# Tuning a minibinder against a bacterial ferredoxin domain

The starting design is a 63-residue minibinder that lays two helices across the strands and nearby loops of its target, a bacterial (2Fe-2S) ferredoxin domain-containing protein. All structures and binding effects here are computed predictions, not measurements.

Target sequence: MATVNDDINLAQAAPVTTAPLQRHVFVCTGKSCQANNSQAVLETFWAQLAERGLLYGKRGQMDGTVIVTTCGSIGLCQCGPAVLVYPDGVWYYNVQPDDVAEIADSHLVNNQPVQRLLARHLPLPV

Starting binder: QLRRLIRALIFVIQIIRMLIEQLRNGEDEDEDEEDDKRVAIRYHIRIARQLIRQIIREIRRNS

Structure prediction before any mutation:
Amino acid sequence: MATVNDDINLAQAAPVTTAPLQRHVFVCTGKSCQANNSQAVLETFWAQLAERGLLYGKRGQMDGTVIVTTCGSIGLCQCGPAVLVYPDGVWYYNVQPDDVAEIADSHLVNNQPVQRLLARHLPLPV
Amino acid sequence: QLRRLIRALIFVIQIIRMLIEQLRNGEDEDEDEEDDKRVAIRYHIRIARQLIRQIIREIRRNS
Repeated sequence: MATVNDDINLAQAAPVTTAPLQRHVFVCTGKSCQANNSQAVLETFWAQLAERGLLYGKRGQMDGTVIVTTCGSIGLCQCGPAVLVYPDGVWYYNVQPDDVAEIADSHLVNNQPVQRLLARHLPLPV
Repeated sequence: QLRRLIRALIFVIQIIRMLIEQLRNGEDEDEDEEDDKRVAIRYHIRIARQLIRQIIREIRRNS
């Protein structure tokens, strides 16, 4: 009996891996956000976090504590590039590529959310 | 406290579903990008398990 090897099965496809993730950054890529530079914001997060050793990727070859993905299906896109820092529960709006270094240094390194961009703060109870 | 824990769990489940959907959409991601998303899924499953334990603890306190 042939099985589909590329089928996503969490029991089979999720090997026991202890990645040192502490944060997940979501960049909104809904149509309104894409028209307002969300792709450039995403790429800038990748570059700036990699430069600081913060980015997780490439099966752990980049072994930082932050993973960055899109969030198009969460339904949180209120125009302007929106960024969520999880589990901190910090929502930024109107994020431009030039803002990314400040978020990385102030928030992701020093745990100080960038107040001028802050839209909402709903911490996860952990 | 209990209401906040349940809302957090629902949100984490929505994140997990979103990541699974991204894997299933067949986007042109290489194997490294797919594996990174599986790592993110496991991270959020771990958080969900912690929230479930807290929820059970709170139910016992409020019963």

On the binder's first helix, Phe11, Ile15, Met18 and Leu19 cover a surface that includes target His24, Phe26 and Tyr86. On the second, Tyr43 and His44 also meet target Tyr86, while Glu31 and Asp32 form salt bridges with target Arg59. Every mutation is made in the current lead, the best binder so far.

## Leu19 to Asn

Problem: Say we mutate Leu19 to Asn. Gain, loss, or no real change in binding?

Solution: A predicted loss. Leu19 rests against target His24, and a polar amide may cover that ring less well. The mutant has no reliably modelled pose, so this explanation is tentative.

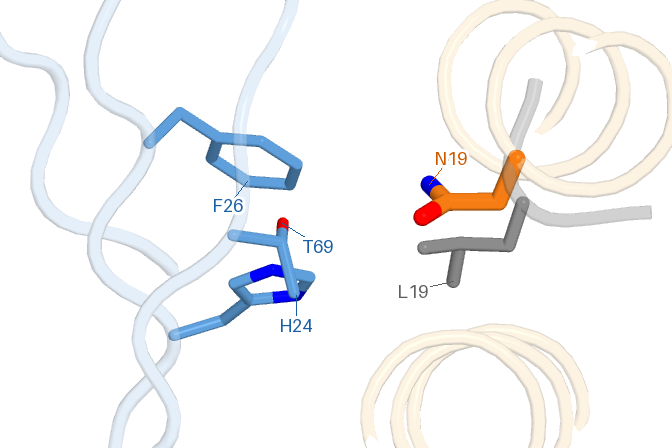
Leu19 to Asn, with the old side chain gray, the new one orange, and target His24, Phe26 and Thr69 blue. Only one of the repeated predictions is pictured each time, with dashes for its possible hydrogen bonds; some don't hold up in repeat predictions, and the text doesn't count them.

## Glu33 to Leu and Gln50 to Arg

Problem: Mutating Glu33 to Leu and Gln50 to Arg would impair recognition of the target. True?

Solution: Not true; predicted recognition improves greatly, and this becomes the current lead. On the second helix, Glu33 has no lasting contact, whereas Leu33 lies against target Trp46 and Thr69. Binder Lys37 also gains contacts with target Thr69 and Thr70. Position 50 only grazes target Val126 either way. New hydrophobic packing is a plausible cause, but neither mutation is tested alone.

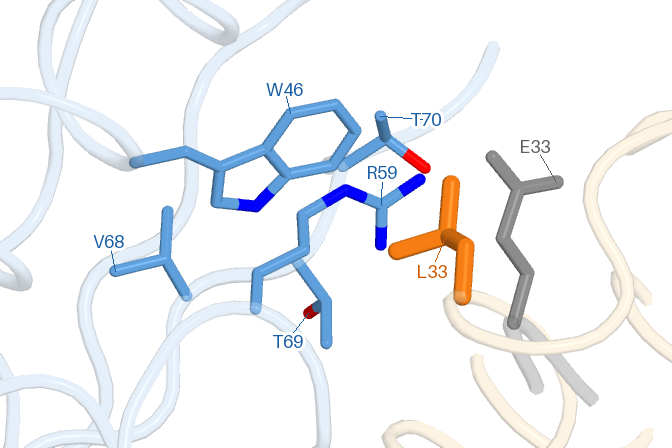
Glu33 to Leu beside target Trp46, Thr69 and Thr70, with the old binder laid onto the new pose.

## Ala8 to Trp and Asp35 to Leu

Problem: How does mutating Ala8 to Trp and Asp35 to Leu change binding?

Solution: It sharply erodes predicted binding. Ala8 touches target Pro125, while Trp8 spreads along that loop from Leu122 to Pro125. Asp35 skims target Lys58, whereas Leu35 meets target Arg59. The added packing does not explain the drop, though removing an acid near a basic loop may matter, as may the lost hydrogen bond from binder Lys37 to target Thr70.

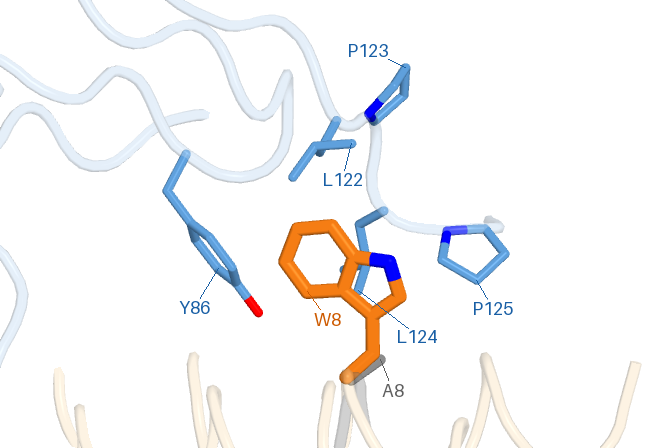
Ala8 to Trp beside target Leu122, Pro123, Leu124 and Pro125.

## Tyr43 to Ala and His44 to Tyr

Problem: What consequence does mutating Tyr43 to Ala and His44 to Tyr have for binding?

Solution: Predicted binding becomes weaker. Tyr43 covers target Leu21 and Tyr86, but Ala43 touches only target Ala13. Tyr44 keeps the histidine's hydrogen bond to target His24 and adds target Phe26. Losing the ring at 43 seems the likelier cost, though the effects cannot be separated.

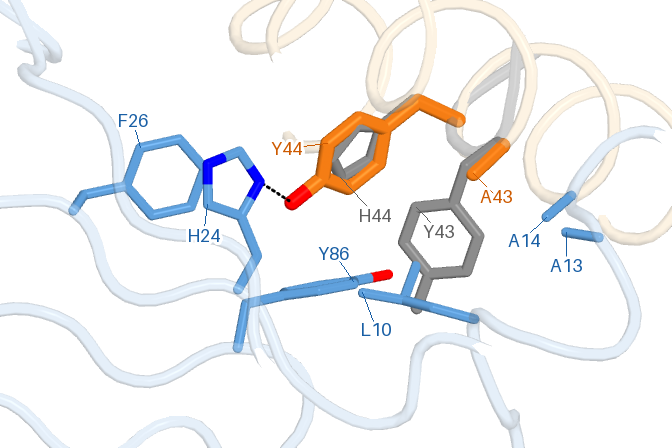
Tyr43 to Ala and His44 to Tyr near target Ala13, His24, Phe26 and Tyr86.

## Gln14 to Met

Problem: What does mutating Gln14 to Met do to binding?

Solution: It leaves predicted binding about the same, and the current lead stays. Gln14, on the first helix, has no stable partner. Met14 reaches target Ile74, a nonpolar contact that may be too peripheral to matter.

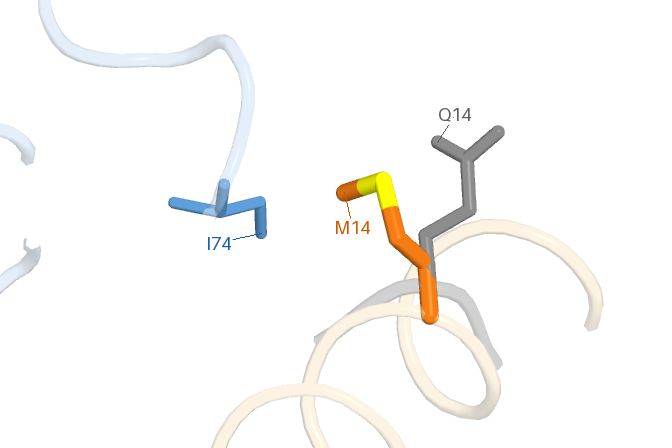
Gln14 to Met beside target Ile74.

## Arg42 to His

Problem: Say we engineer Arg42 to His into the binder. Gain, loss, or no real change?

Solution: A predicted gain, and His42 joins the current lead. Arg42, on the second helix, touches target Thr17, while histidine touches both Val16 and Thr17. A compact ring probably fits this target loop better than a long, flexible, charged chain.

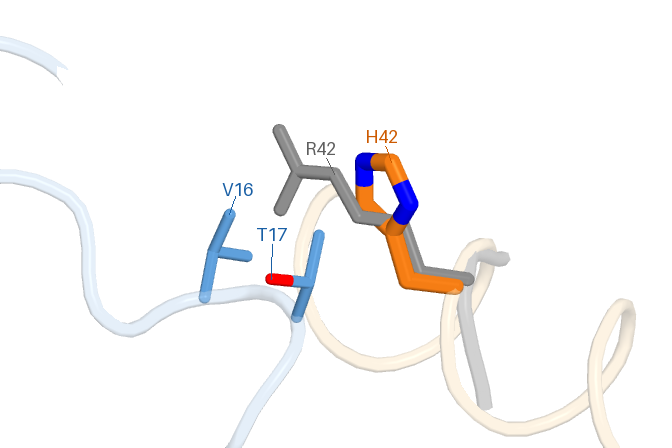
Arg42 to His beside target Val16 and Thr17.

## Leu19 to Gly and Gln54 to Leu

Problem: Mutating Leu19 to Gly and Gln54 to Leu would impair recognition. True?

Solution: True, recognition is predicted to suffer. Gly19 gives up the leucine's contact with target His24, and glycine tends to loosen helices. Position 54 merely trades a faint touch on target Val126 for one on Pro125. Together with the Asn19 design, this suggests that the leucine's packing matters.

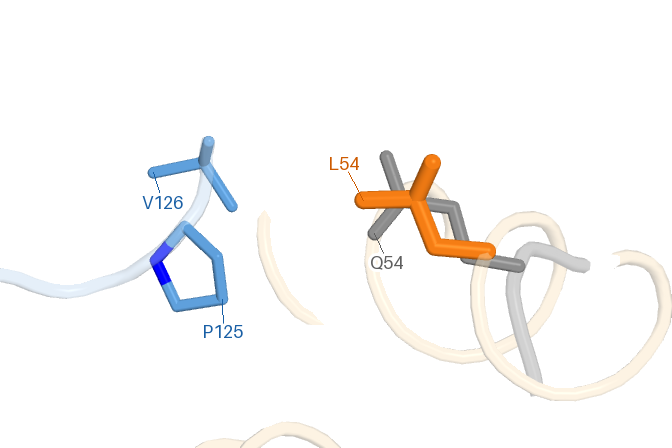
Gln54 to Leu near target Pro125 and Val126.

## Met18 to Tyr and Lys37 to His

Problem: Briefly, how does mutating Met18 to Tyr and Lys37 to His change binding?

Solution: It severely erodes modelled binding. Met18 nestles among target Phe26, Cys71, Ile74 and Leu76. Tyr18 keeps only Cys71 of these and hydrogen bonds to the target Gly72 backbone. His37 loses the lysine's hold on target Thr69 and Thr70, and the binder shifts. Rigid rings may be poor substitutes for flexible chains at either site.

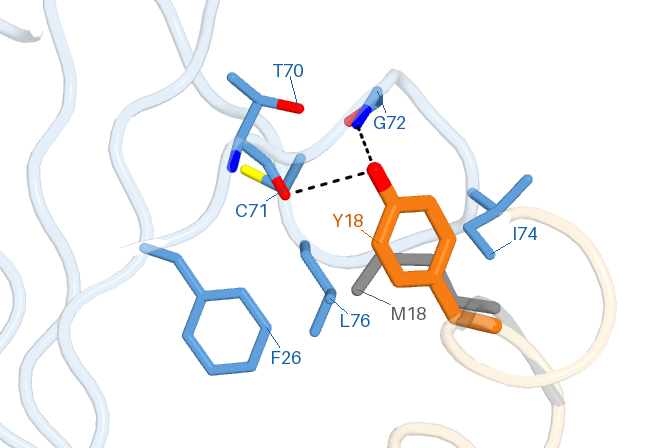
Met18 to Tyr among target Phe26, Cys71, Gly72, Ile74 and Leu76.

## Tyr43 to Val and His44 to Asn

Problem: What follows for binding if we mutate Tyr43 to Val and His44 to Asn?

Solution: Binding is expected to weaken. Val43 leaves the tyrosine's target partners, Leu21, Gln22 and Tyr86, for Leu10, Ala13 and Val16. Asn44 hydrogen bonds to target Tyr86 instead of His24, and the binder changes position. These smaller side chains seem unable to anchor it at the target's strands.

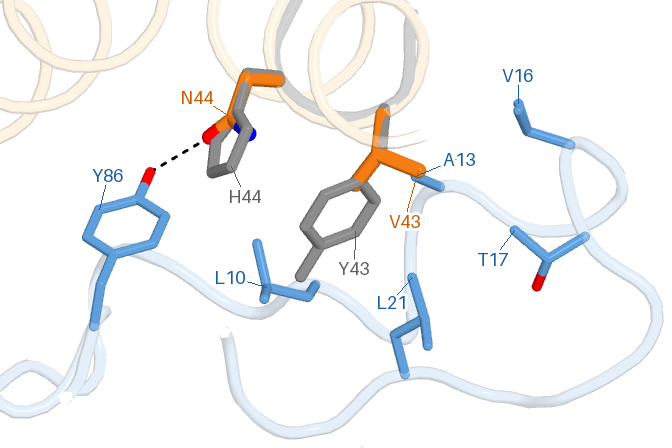
Tyr43 to Val and His44 to Asn near target Leu10, Ala13, Val16, Leu21 and Tyr86.

## Asp36 to Gly and Arg50 to Trp

Problem: What does mutating Asp36 to Gly and Arg50 to Trp do to binding?

Solution: It greatly impairs predicted binding. Asp36 leans on target Ile67, which Gly36 hardly reaches. Trp50 contacts target Val126 more fully than arginine does, but the pose moves, and binder Leu33 and Lys37 both leave target Thr69. Glycine may unsettle this stretch of helix, although the tryptophan could share the blame.

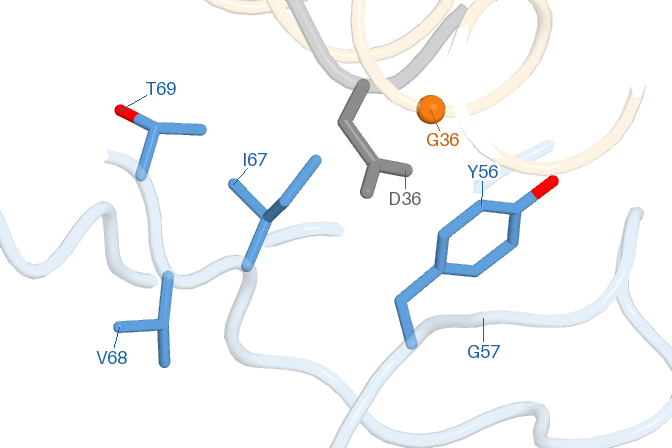
Asp36 to Gly near target Tyr56, Ile67 and Thr69.

## Glu21 to Asp and Leu33 to Phe

Problem: Say we mutate Glu21 to Asp and Leu33 to Phe. Gain, loss, or no real change?

Solution: A computed loss. Neither acid at binder position 21 holds the target. Phe33 meets target Trp46 and Arg59 instead of Thr69, and binder Asp36 loses target Ile67. The ring may be too bulky for the leucine's place.

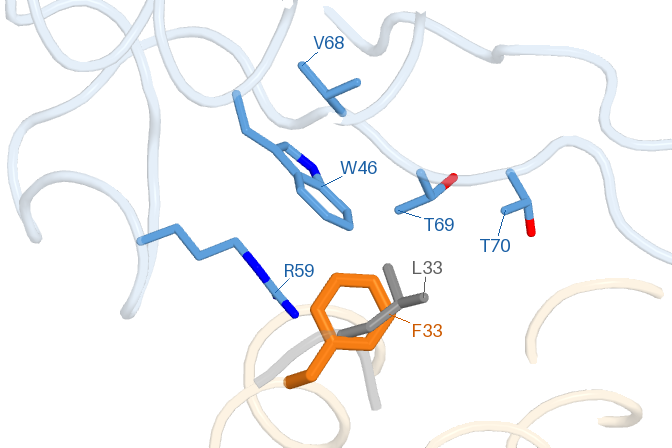
Leu33 to Phe beside target Trp46, Arg59 and Thr69.

## Val12 to Asp and Tyr43 to Trp

Problem: Mutating Val12 to Asp and Tyr43 to Trp would impair recognition. True?

Solution: Not true; predicted recognition improves, and both mutations enter the current lead. Asp12 replaces the valine's packing against target Tyr86 with a hydrogen bond. Trp43 keeps target Leu21 and Tyr86, extends over Gln22, Arg23 and His24, and hydrogen bonds to the target backbone at Leu21 instead of Gln22. The broader ring, the new polar bond or both could be responsible.

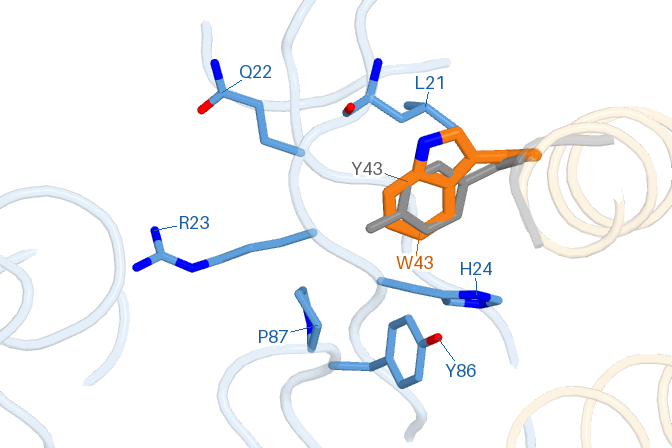
Tyr43 to Trp among target Leu21, Gln22, Arg23, His24 and Tyr86.

## Met18 to Glu and Ala40 to Phe

Problem: In short, how does mutating Met18 to Glu and Ala40 to Phe change binding?

Solution: It erodes predicted binding. Glu18 keeps target Leu76 but loses Phe26 and Cys71, consistent with a charge being unwelcome on a nonpolar patch. Where Ala40 makes only glancing contact, Phe40 presses on target Tyr56, Ile67 and Thr69. It may crowd out binder Leu33 and Asp36, which lose their contacts there.

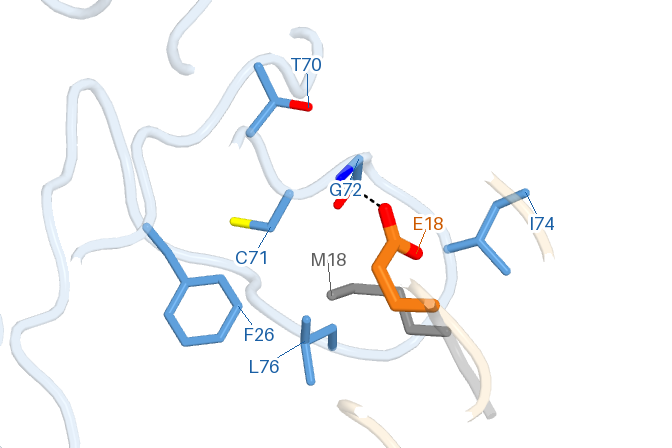
Met18 to Glu near target Phe26, Cys71 and Leu76.

## Asp12 to Asn and Gln22 to Lys

Problem: What consequence does mutating binder Asp12 to Asn and Gln22 to Lys have?

Solution: Modelled binding becomes weaker. Asn12 still hydrogen bonds to target Tyr86, and Lys22 still bonds to target Thr70 while adding contact with Cys71. These contacts do not explain the decline, but elsewhere binder Leu33, Asp36 and Lys37 lose their packing against the target strand carrying Ile67 and Thr69.

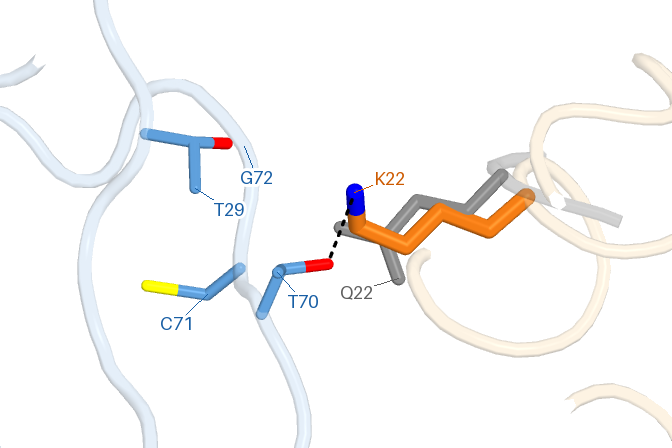
Binder Gln22 to Lys beside target Thr70, Cys71 and Gly72.

## Trp43 to Met

Problem: What does mutating Trp43 to Met do to binding?

Solution: It impairs predicted binding. Methionine still reaches target Leu21, Arg23 and His24, but loses target Gln22, Tyr86 and the backbone hydrogen bond. This single mutation shows that the tryptophan contributes, probably through its broad ring and its NH donor.

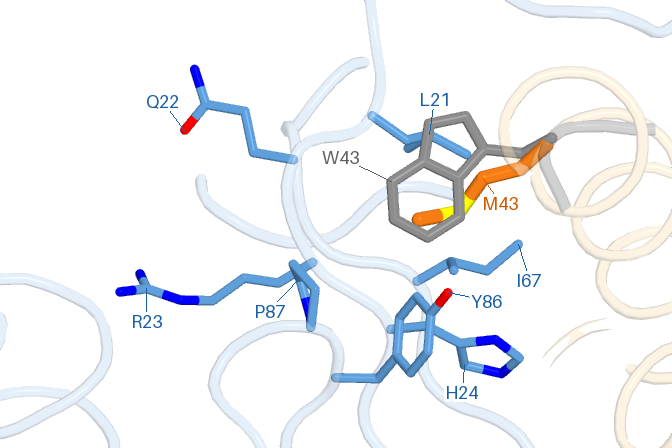
Trp43 to Met among target Leu21, Gln22, Arg23, His24 and Tyr86.

## Asp32 to Glu

Problem: Say we mutate Asp32 to Glu. Gain, loss, or no real change in binding?

Solution: No real change is predicted, so Asp32 stays. Both acids touch target Lys58, and the longer glutamate adds a salt bridge to target Arg59. Competition from water may leave that bridge worth little.

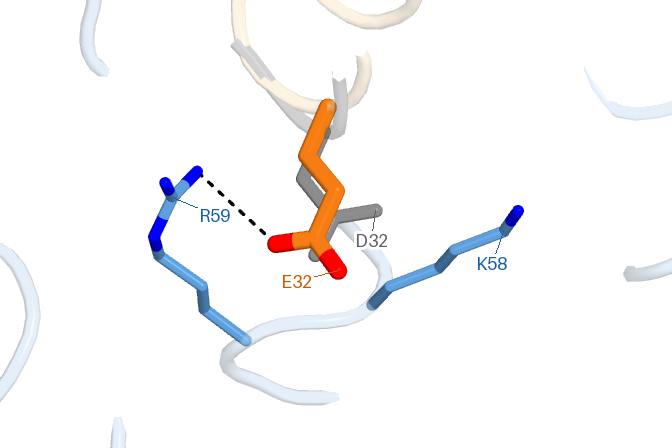
Asp32 to Glu beside target Lys58 and Arg59.

## His44 to Tyr and Ile47 to Asn

Problem: Mutating His44 to Tyr and Ile47 to Asn would impair recognition. True?

Solution: True, and the predicted loss is large. Tyr44 preserves the histidine's links to target His24 and Tyr86. Asn47 exchanges the isoleucine's packing against target Tyr86 and Val126 for a hydrogen bond to Tyr86. Lost nonpolar cover may be the cost, but Tyr44 appears in two weaker designs and cannot be cleared.

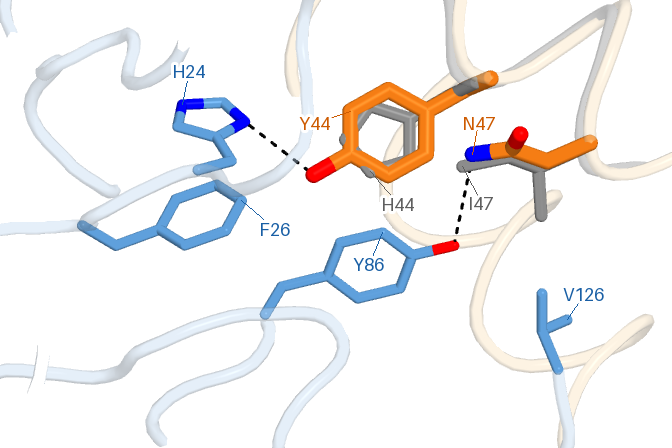
His44 to Tyr and Ile47 to Asn near target His24, Phe26, Tyr86 and Val126.

## Gln22 to Leu

Problem: How does mutating binder Gln22 to Leu change binding?

Solution: It leaves predicted binding much as it is, and the mutation is not kept. A hydrogen bond to the target Thr70 backbone gives way to packing against target Cys71, apparently an even trade.

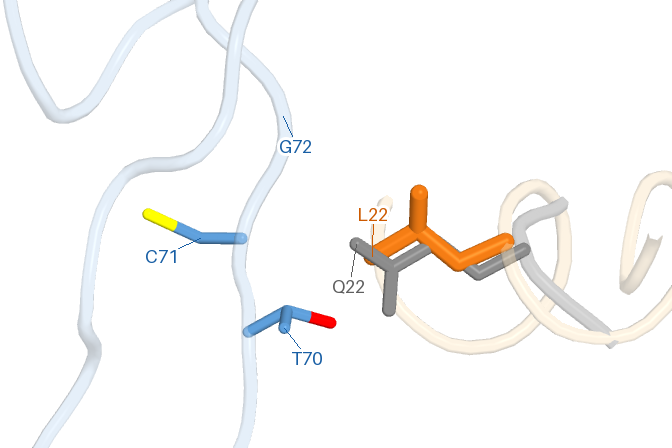
Binder Gln22 to Leu beside target Thr70, Cys71 and Gly72.

## What the target wants from a binder

The best design overall comes from the Val12 to Asp and Tyr43 to Trp step, and also carries Glu33 to Leu, Gln50 to Arg and Arg42 to His. It is predicted to bind far better than the start, with a confidently modelled interface.

Final binder: QLRRLIRALIFDIQIIRMLIEQLRNGEDEDEDLEDDKRVAIHWHIRIARRLIRQIIREIRRNS

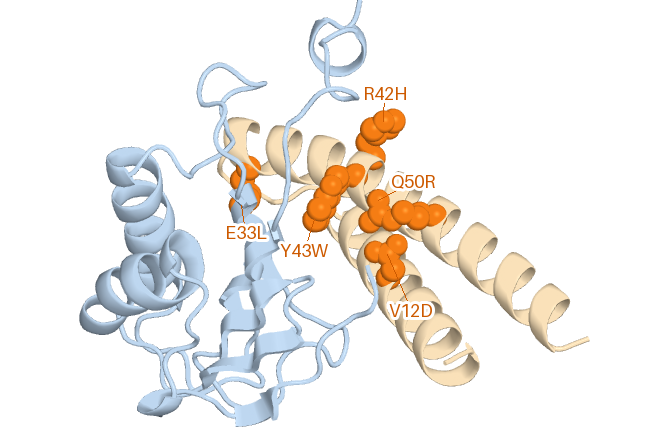
The final complex, with the target pale blue, the binder pale orange and the mutated side chains as orange spheres.

The predictions favor a mostly nonpolar cover over target His24, Phe26 and Tyr86, supplied by binder Phe11, Ile15, a flexible Met18, Leu19 and Ile47. Binder Asp12 and His44 add hydrogen bonds to target Tyr86 and His24, respectively. Single mutations support a broad tryptophan at binder position 43 and a compact histidine at 42. The favored designs also keep binder Leu33, Asp36 and Lys37 against the target strand from Ile67 to Thr70, a hold that many weaker designs partly lose.

The predictions disfavor designs with small side chains at binder position 43, polar replacements at 18, 19 or 47, glycine at 19 or 36, or large rings at 8, 33 or 40, although most of this evidence comes from paired mutations. New contacts at 14, 22 and 32 make little predicted difference, so preserving the central packing comes first.